# Fitting a nanobody to a DUF3024 protein

The nanobody covers the N-terminal loop and adjoining helix of its target, a DUF3024 domain-containing protein from unclassified Candidatus Omnitrophota, along with nearby strand residues and part of another helix.

Target sequence: MSQDKLMFHMLSRLDRFGHEKLPLQIIKEKQSYIIGHKRNRFSDGSEFLDKACKLTYVKSNNIWKLYWMRADLKWHLYEEYQSLDDLLEEVKKDPNGCFWG

Starting nanobody: EVQLVESGGGLVEAGGSLRLSCVASGLTSSLYDMAWFRQVPGQEREFVSHIFVDLNVTYYADSVKGRFTISRDNAKNAMYLQMNELKPDDTAVYYCAADTDEYGDPLSPSGYQFWGQGTQVTVSS

A model of the two together, with the target as the first chain:
């Protein structure tokens, strides 16, 4: 399997989150990871990522930045975490309804 | 030749603590991640905890979360597992594992190229 080990960590931590019929997917973009559900477009059956959040690790500060997508279709900072586990738990519980709708 | 040497195992009463150490030597390339696994006779190796070398990111099996803490000393090429509130179910041979590849499954034994010989932890009731 050719997946990034950090993605395995994230997927394993989130494995019980979301809908079983909507598999989670994580894509890496430079210093960031984007998490969402794989979905299929009704029009042609093509796959797309329904993006829920973005994570960025800032090595200089040893922090994780968590972003969510707002109605303006831009990433907005949600919170900063020293622990990736604490970040992933927040995404999983989604107490403010920001990530999974 | 890469060698991983575990130490710190022993016999401890339930509720007690132990600190395991794993020292890596003979490295010709940088390690990417390290992990602890444990094995009870007749069972497969069980994932315990994982740490990235250059990313201070850790992961724990649910059965040990809140009781065990993994850490690294990069200057010594060492990894530690602080085990608190030990239970008889924690009795096992603990193995240090390490790998140089950023790809693979870090929660599976197959994700690791290097292994130590193991150190016995026995928790009595």
């Amino acid at each position: 399997m050719s997946q990034d080990k950090l993605m395995f960590h994230m997927l394993s931590r989130l494995d019980r989150f979301g809908h079983e019929k909507l598999p989670l997917q994580i894509i890496k973009e430079k210093q960031s990871y984007i998490i969402g559900h794989k979905r299929n477009r009704f029009s042609d059956g093509s796959e797309f990522l329904d993006k829920a959040c973005k994570l960025t690790y800032v090595k200089s500060n040893n922090i994780w930045k968590l972003y969510w997508m707002r109605a303006d279709l831009k990433w907005h900072l949600y919170e900063e975490y020293q622990s990736l586990d604490d970040l992933l738990e927040e995404v999983k519980k989604d107490p403010n309804g920001c990530f999974w709708g | 030749e890469v060698q991983l040497v575990e130490s710190g195992g022993g016999l401890v009463e339930a509720g007690g603590s132990l600190r395991l150490s794993c020292v890596a030597s003979g490295l010709t390339s940088s390690l990417y991640d390290m992990a602890w696994f444990r094995q009870v006779p007749g069972q497969e190796r069980e994932f315990v905890s994982h740490i990235f070398v250059d990313l201070n990111v850790t992961y724990y099996a649910d059965s040990v979360k809140g009781r065990f803490t993994i850490s690294r000393d990069n200057a010594k090429n060492a990894m530690y597992l602080q085990m608190n509130e030990l239970k008889p179910d924690d009795t096992a041979v603990y193995y240090c594992a390490a790998d140089t590849d950023e790809y693979g499954d870090p929660l599976s034994p197959s994700g690791y190229q290097f292994w130590g010989q193991g150190t016995q932890v026995t928790v009595s009731s």

Numbering is sequential along each chain. At the outset, CDR3 lies along target S2 to F8, binder D33 and D99 form salt bridges with target K5, and CDR2 reaches target L6, H9 and L84. All structures and outcomes here come from computed predictions, not measurements.

## CDR2 and the target's N-terminal loop

Would D54P be a gain or a loss for binding? A predicted loss. Binder D54 in CDR2 has no steady partner, yet the mutant cannot be placed reliably on the target. Lost contacts do not explain this, though proline may constrain the loop.

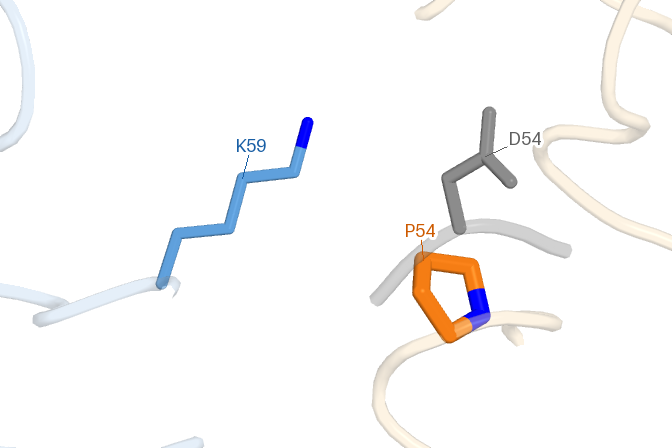
D54P near target K59, with the old side chain gray, the new one orange and target residues blue. The close-ups each come from a single predicted structure, whose polar contacts are dashed; the text counts only contacts that most of the models share.

Is F52Y/T58I/E102D/G104D better than the baseline, worse, or tied? Worse, by prediction. In the baseline, binder F52 rests against target K5 and L6, T58 grazes the surface, and E102 and G104 pair their backbones with target K5 and Q3. The mutant has no dependable binding geometry, and no single swap can be blamed.

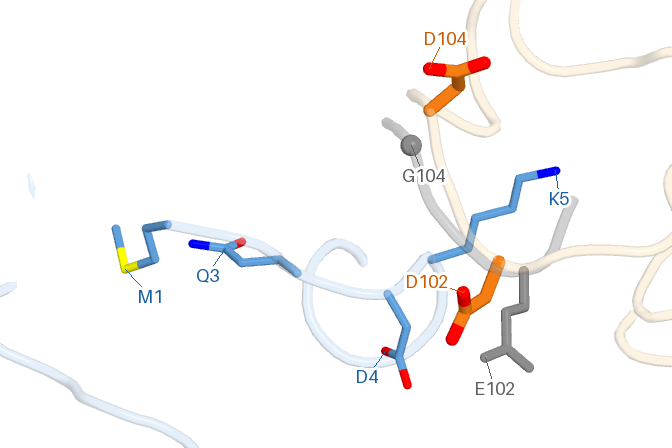
E102D and G104D beside target Q3, D4 and K5.

Is T58A/E102D/Y103D/P106G tolerated without loss of affinity? No, predicted affinity falls steeply. Binder Y103 normally covers target S2 to D4, while P106 sits against target K5 and F8. Removing both rings may cost packing and rigidity, but the mutant's placement is too uncertain to tell.

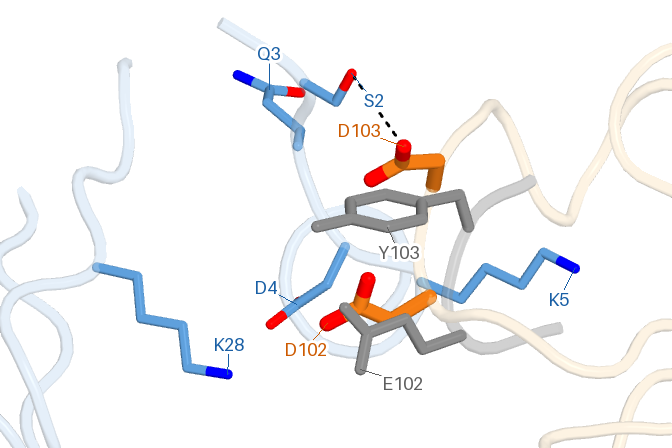
E102D and Y103D with target S2 to K5 and K28.

Does V57W/G104F weaken the interaction? Yes, the modelled interaction weakens. Both swaps add bulk, one where binder V57 meets target L84 and one where G104 bonds to target Q3. No clear arrangement emerges, and crowding at either site is possible.

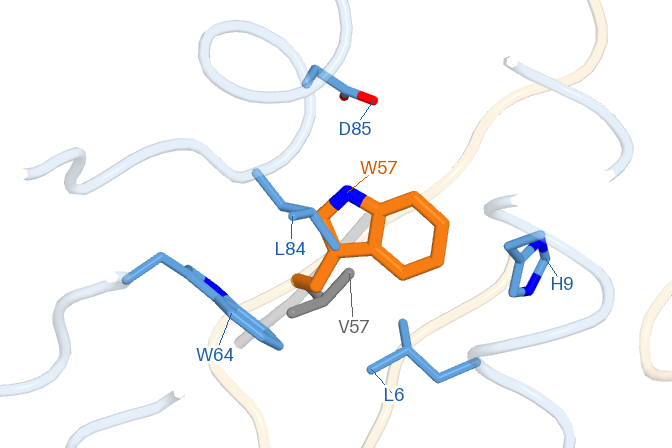
V57W among target L6, H9, W64, L84 and D85.

Is Y103L a poorer binder than the baseline? No, it is predicted to be about equivalent, and the baseline stays. Leucine keeps the packing against target S2 but gives up Q3 and D4, suggesting that the tyrosine's wider coverage adds little.

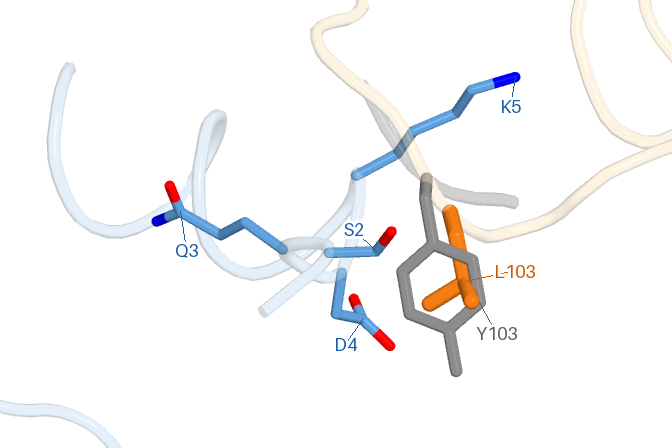
Y103L beside target S2, Q3, D4 and K5.

Is G104R a favorable change for binding? No, it is computed to be unfavorable. Binder G104 makes a backbone hydrogen bond with target Q3, and with arginine the complex becomes uncertain. Glycine's small size or backbone freedom probably permits that close approach, which also fits the losses in the mutants carrying G104D and G104F.

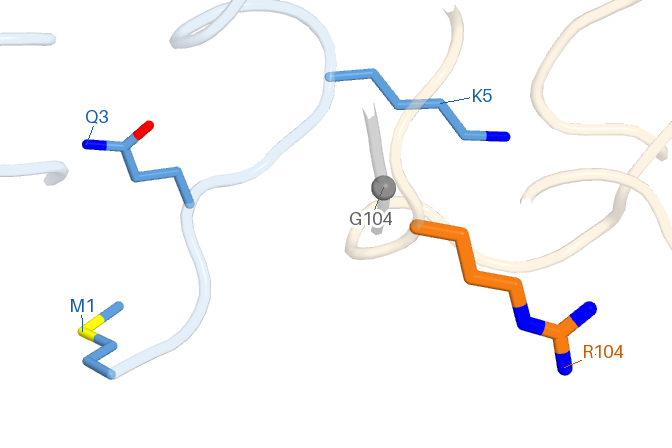
G104R near target M1, Q3 and K5.

## The helix face around target H9

Would H50W/L107Y be a gain or a loss? A predicted gain, and both swaps enter the baseline. Binder H50 has no steady contact, and L107 only brushes target S12. In their place, W50 packs against target K5, L6 and H9, while Y107 lies against F8 and hydrogen-bonds to H9. The larger aromatics plausibly fill space over the helix, though their contributions cannot be separated. Target K5 also trades a backbone hydrogen bond from binder D101 for one from G111.

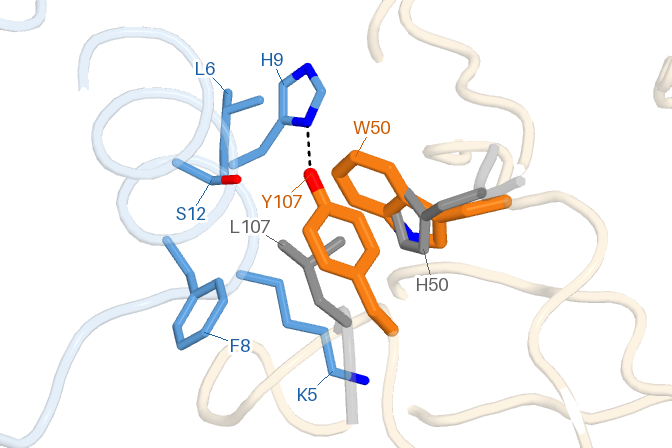
H50W and L107Y with target K5, L6, F8, H9 and S12.

Which describes V57Y/D99E/P106E/G111D: better, worse or tied? Far worse, in the prediction. Baseline V57 touches target L6, W64 and L84, while the other three positions all engage target K5. The mutant finds no convincing placement. Acids might seem suited to a lysine, but here they may crowd it and repel one another.

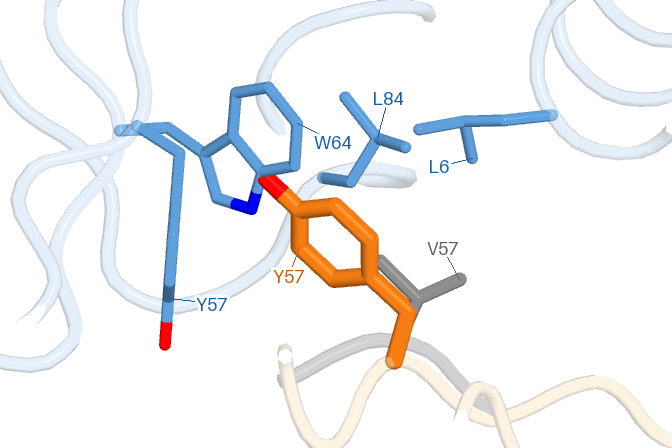
V57Y, laid onto the earlier design's pose, with target L6, Y57, W64 and L84.

Is Y59R/Y107L tolerated? No, affinity is expected to drop. The swaps remove two binder tyrosines: Y59, which contacts target H9 and R13, and Y107, which contacts target F8 and H9. The new geometry is unresolved, so lost ring packing and repulsion from target R13 both remain possible causes.

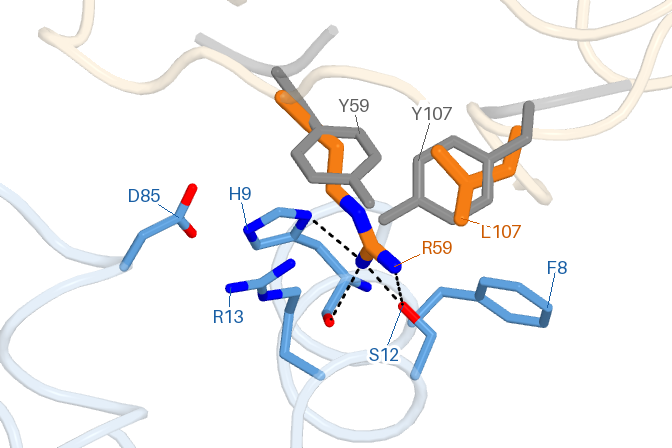
Y59R and Y107L near target F8, H9, S12, R13 and D85.

Does V57Y alone weaken the interaction? No, the modelled interaction tightens, and the swap joins the baseline. Where valine offers only nonpolar contact, binder Y57 packs against target H9, L84 and D85 and hydrogen-bonds to H9, R13 and D85. A hydroxyl-tipped ring seems well matched to this mixed surface. Binder D54 also gains a salt bridge to target K59. The earlier loss with V57Y therefore probably arises from its companion swaps.

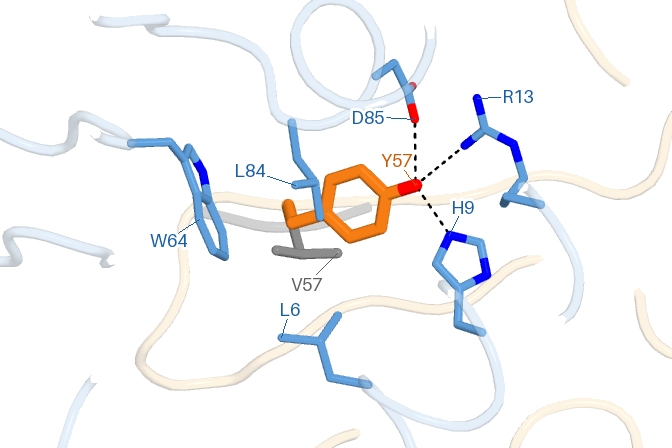
V57Y among target L6, H9, R13, W64, L84 and D85.

## CDR2 beside target W64 and L84

Is L55V a poorer binder than the baseline? Yes, it is predicted to be poorer. Valine still touches target Y57 and W64, but hydrogen bonds disappear between the binder's N56 backbone and target Y57, and between binder Y57 and target R13. The shorter, branched side chain may shift the loop.

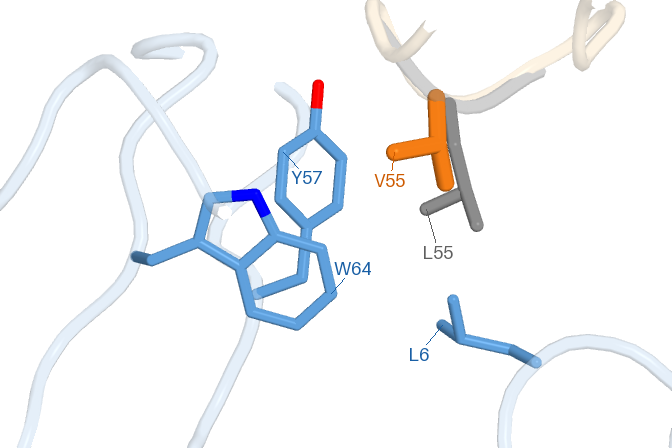
L55V with target L6, Y57 and W64.

Is the binder swap Y57L favorable? No, it is computed to be strongly unfavorable. Leucine retains only the contact with target L84, losing the hydrogen bonds to H9, R13 and D85, and neighboring binder L55 and N56 lose contacts too. Hydrophobic bulk alone appears unable to replace tyrosine's reach and polar tip.

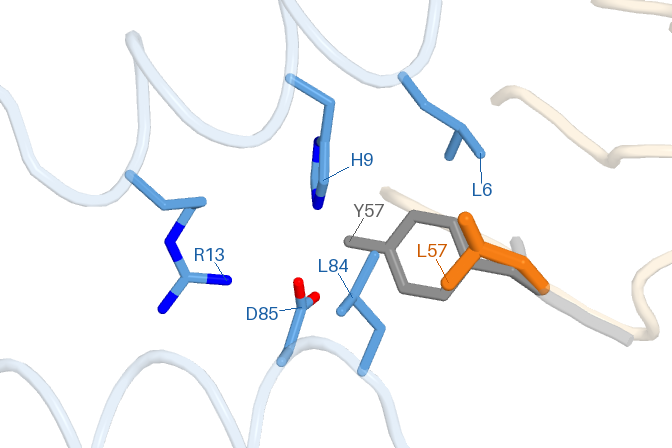
Binder Y57L near target L6, H9, R13, L84 and D85.

## The loops around target K5 and F8

Would D105A/G111F be a gain or a loss? A predicted loss. Binder A105 still touches target F8, and F111 keeps the backbone bond to target K5. Elsewhere, binder Y103 leaves target D4 and D101 regains its bond to target K5. These small shifts do not clearly explain the result.

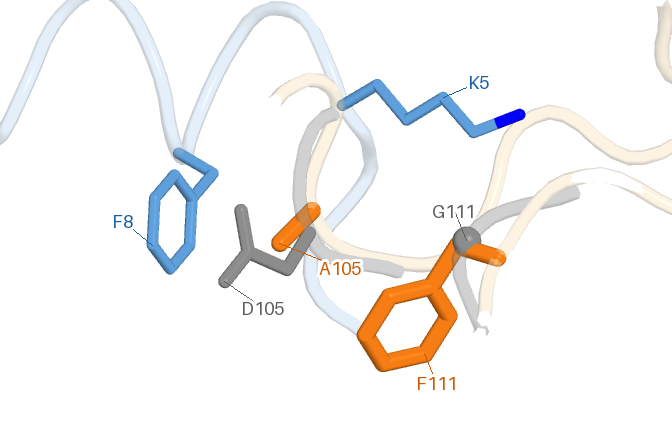
D105A and G111F beside target K5 and F8.

Is D54P/L55V/E102H/Y103L better, worse or tied? Better, by prediction, and all four swaps are carried forward. Binder H102 keeps the backbone bond to target K5 while removing a negative charge beside target D4. L103 touches target S2 and adds a backbone bond to K5. V55 retains its strand contacts, P54 gives up the salt bridge to target K59, and binder W50 and F52 gain packing.

Relief of charge repulsion is a plausible reason, but E102H is never tested alone. Singly, on their respective baselines, D54P and L55V are predicted losses and Y103L a tie, so context may matter.

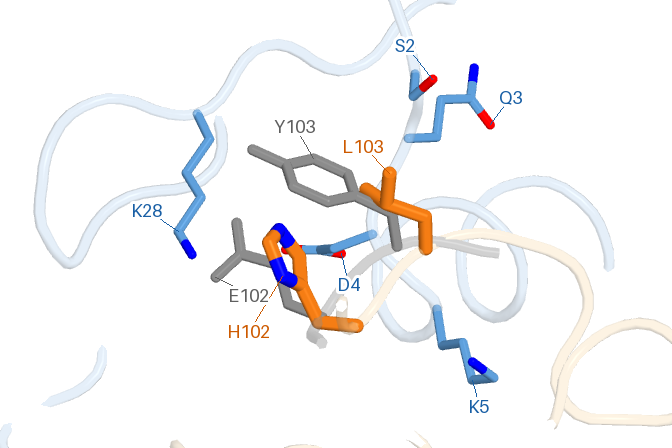
E102H and Y103L with target S2 to K5 and K28.

Is Y59E/D99N/G104D/P106A tolerated without loss of affinity? No, predicted affinity drops sharply. The swaps remove the binder's Y59 ring from target H9, the charge paired with K5, the glycine beside Q3 and the proline against K5 and F8. Any could matter, and no trustworthy complex is available to distinguish them.

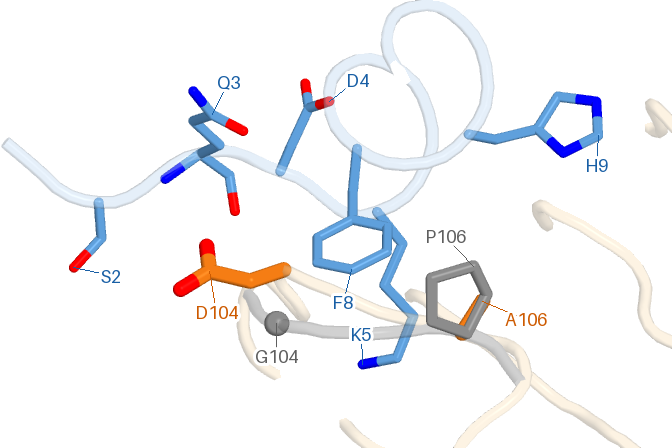
G104D and P106A, laid onto the earlier design's pose, with target S2 to K5, F8 and H9.

Does T58S/D105T weaken the interaction? No, the modelled interaction is essentially unaffected, and the baseline stays. Binder position 58 has no steady partner either way, while T105 only skims target K5 and F8. The closer packing of D105 against target F8 appears dispensable.

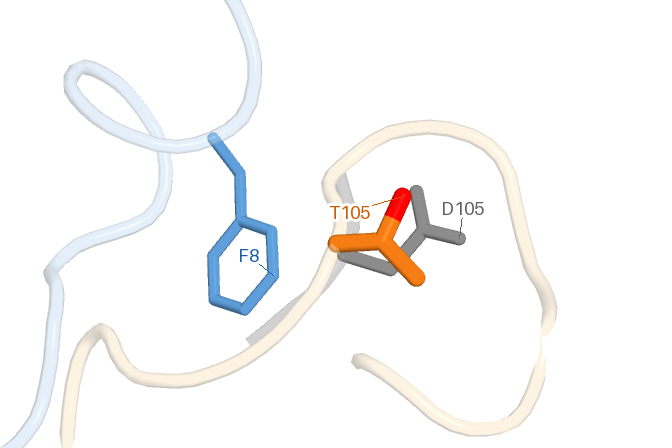
D105T beside target F8.

## The whole interface

The best design carries H50W/D54P/L55V/V57Y/E102H/Y103L/L107Y. It is predicted to bind far better than the starting nanobody, with moderate confidence in its interface.

Final nanobody: EVQLVESGGGLVEAGGSLRLSCVASGLTSSLYDMAWFRQVPGQEREFVSWIFVPVNYTYYADSVKGRFTISRDNAKNAMYLQMNELKPDDTAVYYCAADTDHLGDPYSPSGYQFWGQGTQVTVSS

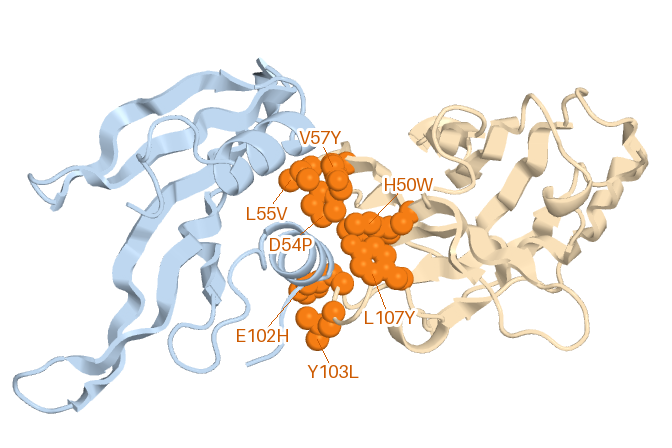
The final complex, with the target pale blue, the binder pale orange and side chains that differ from the start as orange spheres.

The predictions favor aromatic side chains over the target's N-terminal helix. The clearest case is tyrosine at binder position 57, bonding to target H9, R13 and D85. Binder W50 and Y107 help as a pair, alongside the retained F52 and Y59, while a nonpolar residue at 55 meets target Y57 and W64.

Around target K5, the favored design keeps salt bridges from binder D33 and D99, packing from P106, and backbone bonds from positions 102, 103 and 111. Glycine is preferred at 104, and a non-acidic residue at 102 may suit neighboring target D4. Binder positions 58, 103 and 105 tolerate some change.

The predictions argue against leucine at 57 and a side chain at 104. Less directly, since the evidence comes from combined swaps, they also discourage replacing binder Y59, D99, P106 or G111.